Reshaping a nanobody against a Bacillaceae acylphosphatase

Target, an acylphosphatase from Bacillaceae: MGIGLWKEVIDVKRYHAIVSGRVQGVGFRFQAQMNAQTHDLTGWVRNKSNGDVELEIQGDPKNIETFFESLHTLRFPAKIKHIEQNEKEPLPHEKKFVIYH

Starting nanobody, 122 residues: EVQLQASGGGLVQAGGSLRLSCAASGSIDEVQKWAWYRQSPGKERELVAKSGRFWTLYADSVKGRFTISNDAAKNTVDLQMNSLKPEDTAVYYCNATLRPPGASSGSTEEVWGQGTQVTVSS

Predicted starting complex, target first:
């Protein structure tokens, strides 16, 4: 049995994101941490004083896409209005996705 | 069947602004994602900006200078480019991921537009 992608180059991307909407006090940061862990992603998430949530997420680009897509399934009263993302340089040796308080 | 037409390119002085526009025509149920890519001579095509219903993503090199926006009613996407630099000189291509009418909910097509030249003089 051959490995169909055994010559695949491993690609790691990092993004910074600002999430706006009803996203504080609604379990958003916990859900983001769980989604990141499920998809083998590292980074961090925190509340901003203006009501937004800020995060950085790193890992396989396809898993990052799935991470953001899964955030659309947040239950009421959470509601994402917009996510603005910017590509960043990956960090070496990041092992966890942490919630900053 | 579905075609994308990009426009708005041209020659501009460094520090200036341009607005690119891209319109989709044909039979379309929903455009799920829009993107702008660019390619300079001798370089690989690179992502500039992407957007979906609830999100935008920008390349680090254009952060704070470019803004992607779309009009779902008109099936258009724009790229407002401010504070232009000579390094922004490239052919810009729009791209869409869309669902044709009657397609299953998971079925999409990727469509590319013709390029539009942006030249930024120093």
């Amino acid at each position: 049995m051959g490995i169909g992608l055994w010559k695949e180059v491993i690609d790691v991307k990092r993004y910074h994101a600002i999430v706006s909407g009803r996203v504080q006090g609604v379990g958003f940061r916990f859900q983001a941490q769980m989604n990141a862990q499920t998809h083998d992603l590292t980074g961090w998430v925190r509340n901003k004083s203006n009501g937004d949530v800020e995060l950085e997420i790193q890992g396989d680009p396809k898993n990052i896409e799935t991470f953001f897509e899964s955030l659309h399934t947040l239950r009421f009263p959470a509601k994402i209005k917009h996510i603005e993302q910017n590509e960043k340089e990956p960090l070496p040796h990041e092992k966890k996705f942490v919630i900053y308080h | 069947e579905v075609q994308l037409q990009a426009s708005g390119g041209g020659l501009v002085q460094a520090g200036g602004s341009l607005r690119l526009s891209c319109a989709a025509s044909g039979s379309i149920d929903e455009v799920q994602k829009w993107a702008w890519y660019r390619q300079s001579p001798g370089k690989e095509r690179e992502l500039v900006a992407k957007s979906g219903r609830f999100w935008t993503l920008y390349a680090d090199s254009v952060k704070g200078r470019f803004t992607i926006s779309n009009d779902a009613a008109k099936n258009t996407v724009d790229l407002q480019m401010n504070s232009l630099k000579p390094e922004d000189t490239a052919v810009y291509y729009c791209n869409a991921t869309l669902r044709p009418p009657g397609a299953s909910s998971g079925s999409t097509e990727e469509v590319w537009g013709q390029g539009t030249q942006v030249t930024v003089s120093s």

Residues are numbered sequentially along each chain, without an antibody numbering scheme. The site comprises the target's stretch from Ile80 to Glu87, mostly strand, along with strand residue Tyr15 and helical residues Glu65, Phe68 and His72. The nanobody's CDR2 runs alongside, hydrogen bonding backbone to backbone with target Ile83, Gln85 and Glu87. Binder Lys33 in CDR1 forms a salt bridge with target Glu65, and framework Lys63 rests on target Asn86.

All structures and binding effects here are computed, and none has been measured. Each step swaps binder residues in the template, the best design so far, and is judged against it.

The first step combines T56S and Y58W. Binder Thr56 packs against and hydrogen bonds to target His82, while binder Tyr58 lies on target Glu84; both also pair with the target backbone. The pair is predicted to be strongly deleterious, and no reliable binding pose emerges. Serine lacks threonine's strand-favoring branch and tryptophan is bulkier than tyrosine, so either could disturb the pairing.

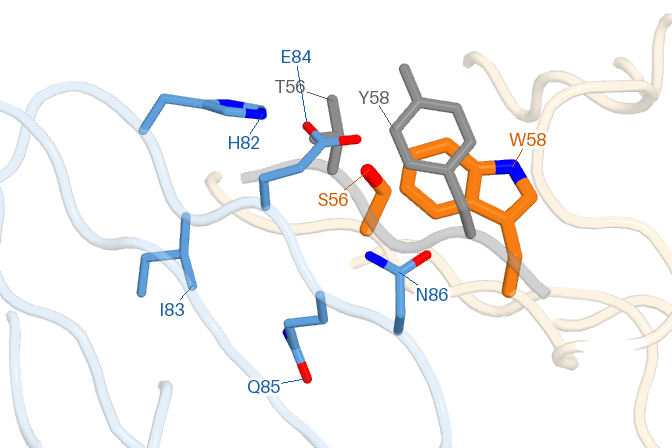
T56S and Y58W near target His82 to Asn86, with old side chains in gray, new ones in orange and target residues in blue. Here and below, any dashes link polar atoms that lie close in one sampled model; the discussion ignores those that don't recur across predictions.

Next come F54G, W55Y and Y58F. Binder Phe54 touches target His72 and makes a backbone hydrogen bond with Ile83, Trp55 covers Ile83, and Tyr58 sits on Glu84. The predicted effect is sharply negative, leaving the binder's placement uncertain. Glycine removes a packing side chain and loosens the backbone, but the aromatic swaps may also contribute.

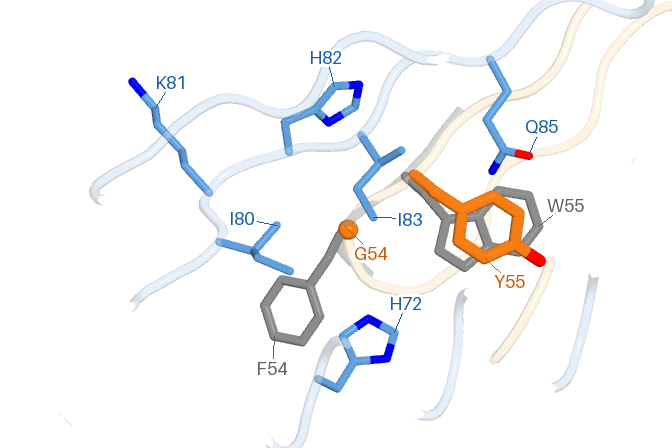
F54G and W55Y, laid onto the template's pose, near target His72 and Ile80 to Ile83.

F54L and P101A change the ring on target His72 and a CDR3 proline with no lasting target contact. Together they are predicted to be beneficial, and both enter the template. Leu54 keeps the His72 packing and the backbone bond to Ile83. Leucine may fit more comfortably, but the contacts are unchanged and neither swap can be credited alone.

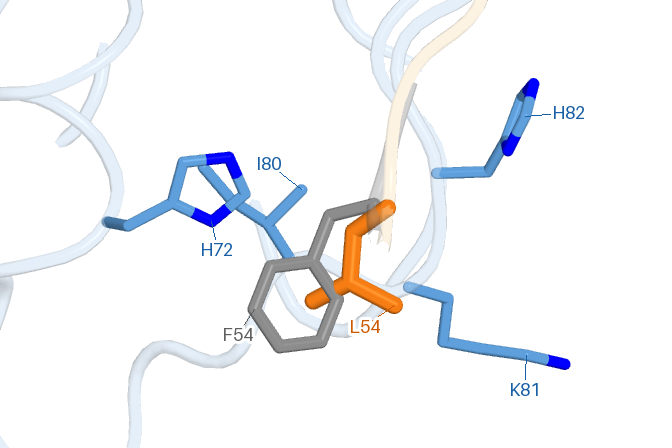
F54L beside target His72, Ile80, Lys81 and His82.

T56S, L57I and Y58F alter three consecutive residues: Thr56 on target His82, Leu57 on Tyr15 and Gln85, and Tyr58 on Glu84. This set is predicted to be highly deleterious, with no dependable pose. Each swap looks conservative, but small changes in shape may add up along a closely paired strand.

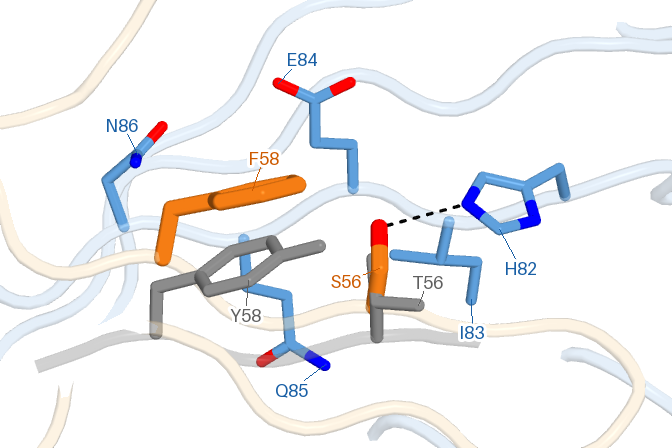
T56S and Y58F along target His82 to Asn86.

Y58Q, on its own, replaces the ring on target Glu84 with a flexible amide. The predicted effect is strongly negative, and the complex cannot be placed with confidence. Backbone hydrogen bonds need no particular side chain in principle, so the result suggests that the ring helps hold this segment in position.

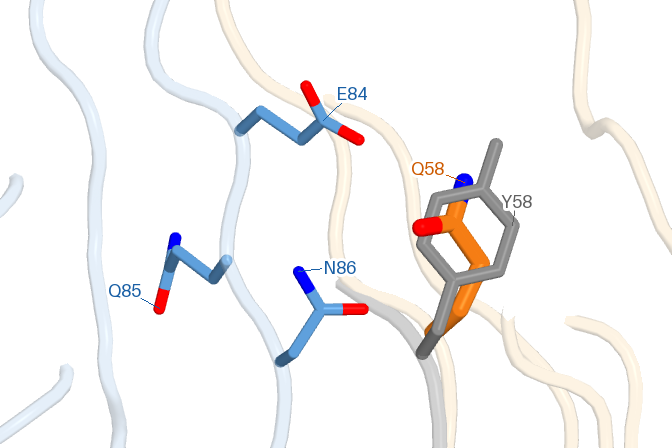
Y58Q near target Glu84, Gln85 and Asn86.

D29S changes a CDR1 residue without steady target contact, and L54V shortens the side chain on target His72. The combination is predicted to be severely deleterious, and the pose becomes uncertain. Valine may fall short of His72, although Asp29 could matter indirectly through the shape of its loop.

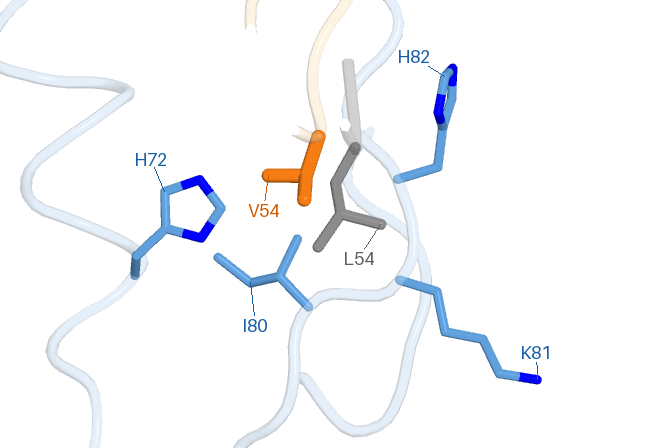
L54V beside target His72, Ile80, Lys81 and His82.

The next step joins T56S and L57I with A103S. Thr56 meets target His82, Leu57 meets Tyr15 and Gln85, and Ala103 in CDR3 has no regular partner. The predicted effect is heavily negative, with no convincing pose. Tyr58 is intact here, which points toward the swaps at 56 and 57 without separating them or excluding A103S.

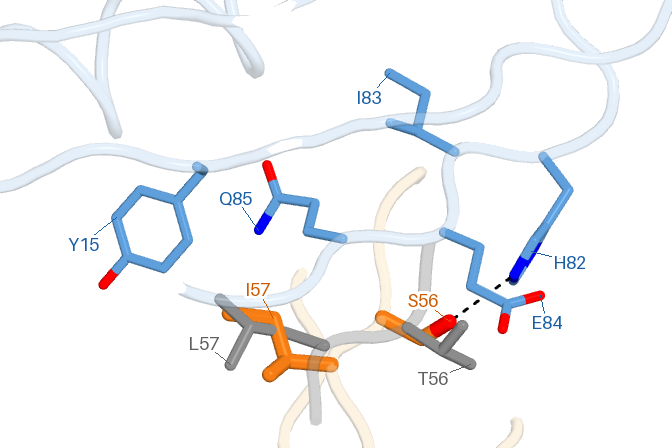
T56S and L57I near target Tyr15 and His82 to Gln85.

L57R puts a long, positively charged side chain where leucine packs on target Tyr15 and Gln85. It is predicted to be beneficial and joins the template. Arg57 preserves that packing, adds a hydrogen bond to Gln85 and forms a salt bridge with target Glu65, which binder Lys33 gives up. Arginine probably suits this spot because its stem can pack while its tip reaches polar partners.

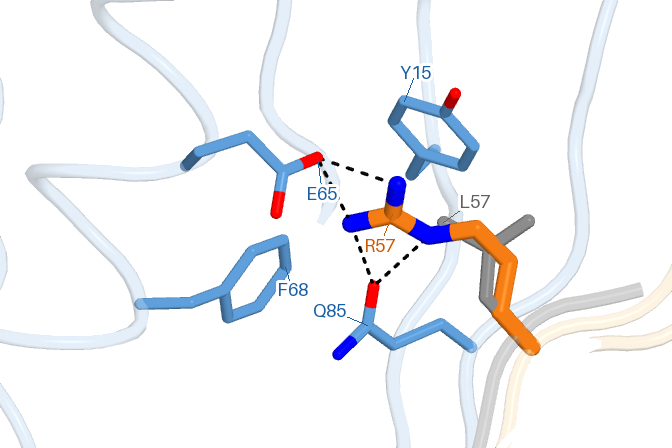
L57R among target Tyr15, Glu65, Phe68 and Gln85.

R57L, A101P and E110D follow. Arg57 engages target Tyr15, Glu65 and Gln85, whereas the two CDR3 residues make no persistent contact. The predicted effect is negative. Leu57 packs on Tyr15, Gln85 and Asn86, and binder Lys33 recovers its salt bridge with Glu65. That apparently fails to replace arginine's polar bonds, though the CDR3 swaps may play a part.

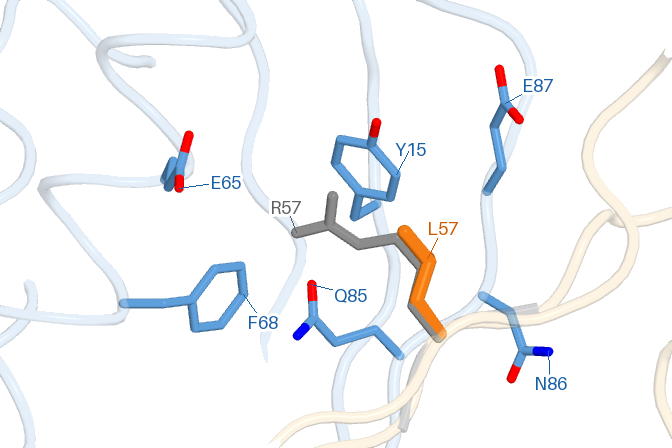
R57L near target Tyr15, Glu65, Phe68 and Gln85 to Glu87.

Q32D, R53K and E110D change a residue in each CDR, none of them in steady contact with the target. The trio is predicted to be beneficial, and all three are carried forward. The new residues do not engage the target either, so contacts leave the gain unexplained. An indirect effect on loop shape or charge is possible.

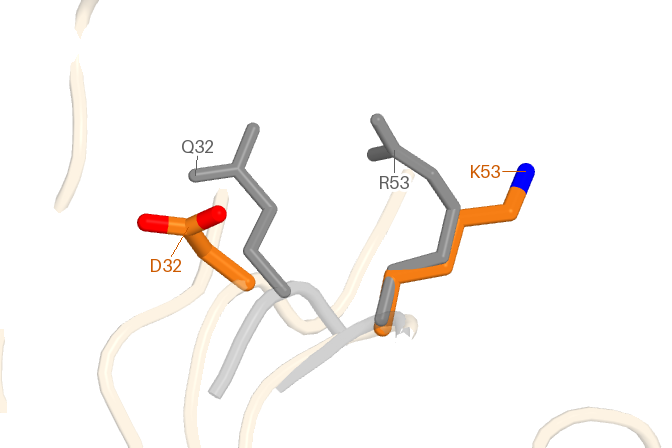
Q32D and R53K, with no target residue close enough to be drawn.

Y58D exchanges the ring on target Glu84 for a short acid. This swap is predicted to be strongly deleterious. Asp58 keeps the backbone bonds to Gln85 and Glu87 and adds a hydrogen bond to Asn86, while binder Leu54 gains a backbone hydrogen bond to His82. The Glu84 packing disappears, however. As with glutamine, losing the ring is the likely cost, perhaps compounded here by repulsion from Glu84.

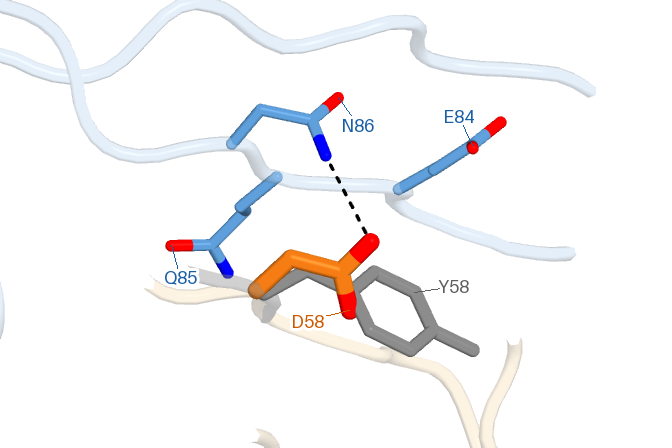
Y58D near target Glu84, Gln85 and Asn86.

R57E and Y58S reverse the charge facing target Glu65 and shrink the side chain on Glu84. Their predicted effect is severely negative, and no trustworthy pose is found. Glutamate would be expected to repel Glu65, and serine cannot supply the ring's packing; either might be enough.

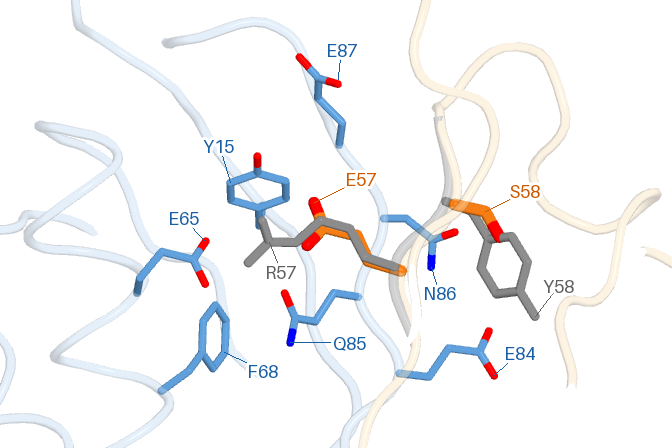
R57E and Y58S, laid onto the template's pose, near target Tyr15, Glu65 and Glu84 to Glu87.

L54F, R57F and Y58K come together. In the current template Leu54 touches target Lys81 as well as His72, Arg57 bridges to Glu65, and Tyr58 covers Glu84. The set is predicted to be highly deleterious, with the binding pose unresolved. Phe54 is compatible with the starting pose, so suspicion falls more on losing arginine's charge and tyrosine's ring.

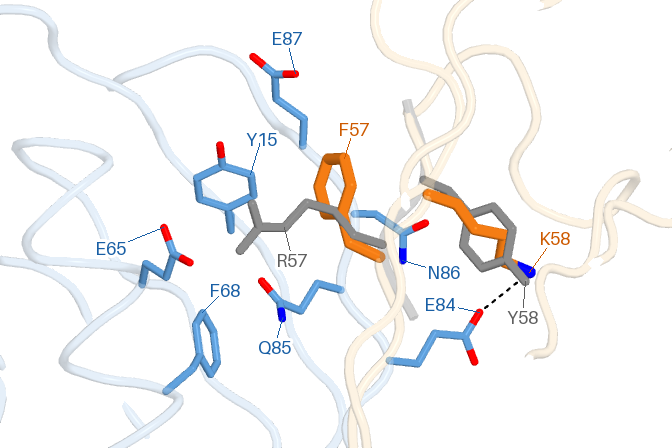
R57F and Y58K near target Tyr15, Glu65 and Glu84 to Glu87.

W55Y alone gives a smaller aromatic to the position covering target Ile83. The predicted effect is negative. Tyr55 still packs on Ile83, so no contact is lost outright. Tryptophan's broader ring system probably shields this hydrophobic residue more fully.

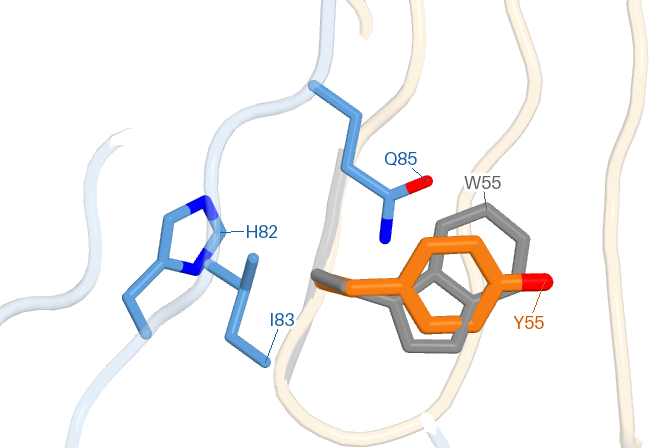
W55Y beside target His82, Ile83 and Gln85.

T56L replaces the threonine that packs on and hydrogen bonds to target His82. It is predicted to be strongly deleterious, and no credible pose remains. Leucine is larger and has neither the hydroxyl nor the branch next to the backbone. The serine variants keep the hydroxyl yet also fare poorly, hinting that threonine's shape matters too, though serine is never tested alone.

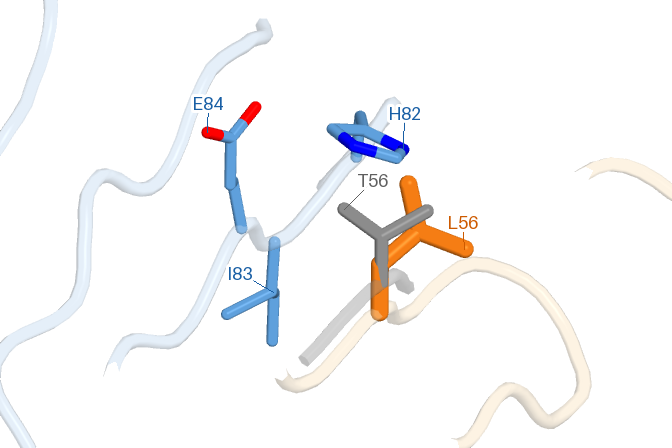
T56L near target His82, Ile83 and Glu84.

L54R introduces a charge where leucine lies against target His72 and Lys81. The swap is predicted to be neutral, and the template keeps leucine. Arg54 retains both packing contacts and the backbone bond to Ile83, and adds a hydrogen bond to His72. Its stem seems to stand in for leucine, while the extra bond may be offset by repulsion from Lys81.

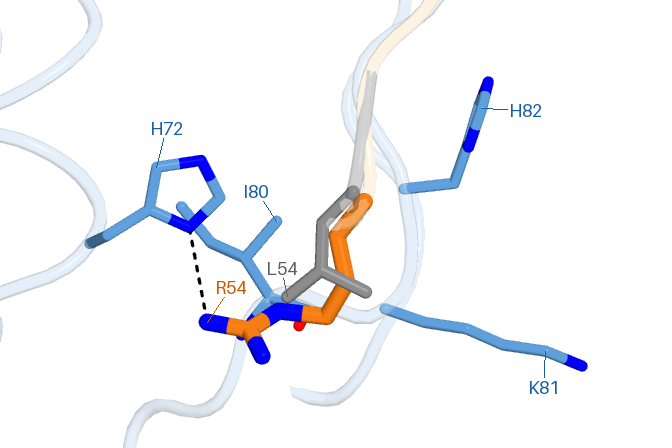
L54R beside target His72, Ile80, Lys81 and His82.

D29T, R57L and A103S change two loop residues without stable target contacts and the arginine that meets target Tyr15, Glu65 and Gln85. The predicted effect is strongly negative. Leu57 packs on Tyr15, Gln85 and Asn86 but loses the salt bridge and the side-chain hydrogen bond. This time binder Lys33 does not return to Glu65, which may deepen the loss, as may the other swaps.

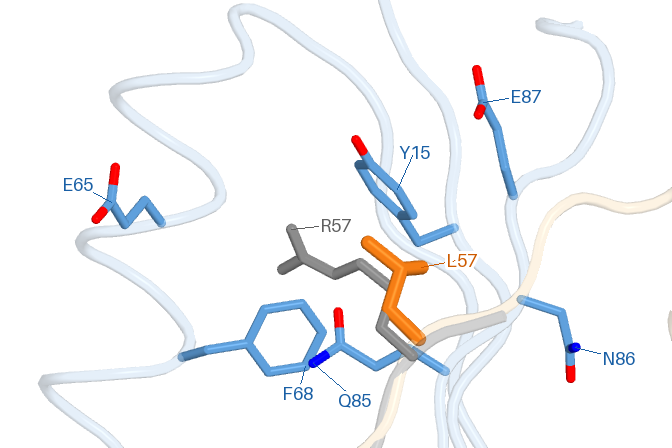
R57L near target Tyr15, Glu65, Phe68 and Gln85 to Glu87.

The best design overall carries Q32D, R53K, F54L, L57R, P101A and E110D. Its predicted improvement over the start is large, and its interface is modelled with moderate confidence.

Its sequence: EVQLQASGGGLVQAGGSLRLSCAASGSIDEVDKWAWYRQSPGKERELVAKSGKLWTRYADSVKGRFTISNDAAKNTVDLQMNSLKPEDTAVYYCNATLRPAGASSGSTEDVWGQGTQVTVSS

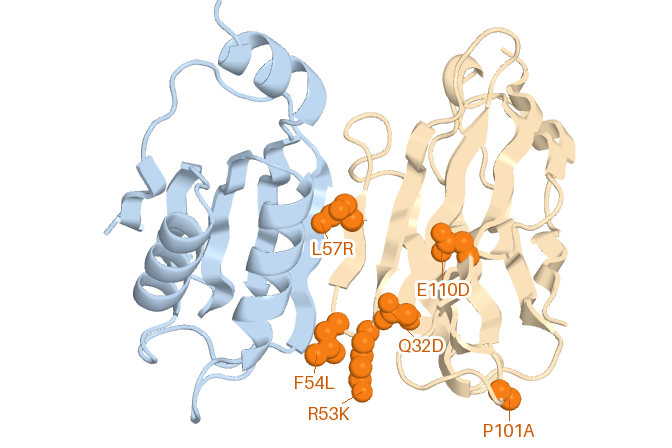
The whole final complex, with the target in pale blue, the binder in pale orange and side chains that differ from the start as orange spheres.

For this target, the predictions favor a CDR2 whose residues 54 to 58 pair with the backbone of target Ile83, Gln85 and Glu87, with binder Lys63 resting on Asn86. Binder position 54 wants a side chain long enough to pack on target His72 and Lys81, such as leucine or arginine. Position 55 prefers tryptophan over Ile83, and 56 prefers threonine against His82. Position 57 does best with arginine, which packs on Tyr15 and Gln85 while reaching Glu65, and 58 with tyrosine on Glu84.

The predictions argue against leucine at 56, a smaller ring at 55, giving up arginine at 57, and trading Tyr58 for glutamine or aspartate, even when extra hydrogen bonds form. Glycine or valine at 54, serine at 56, isoleucine, phenylalanine or an acid at 57, and the other replacements at 58 also look unfavorable, though these appear only alongside other swaps.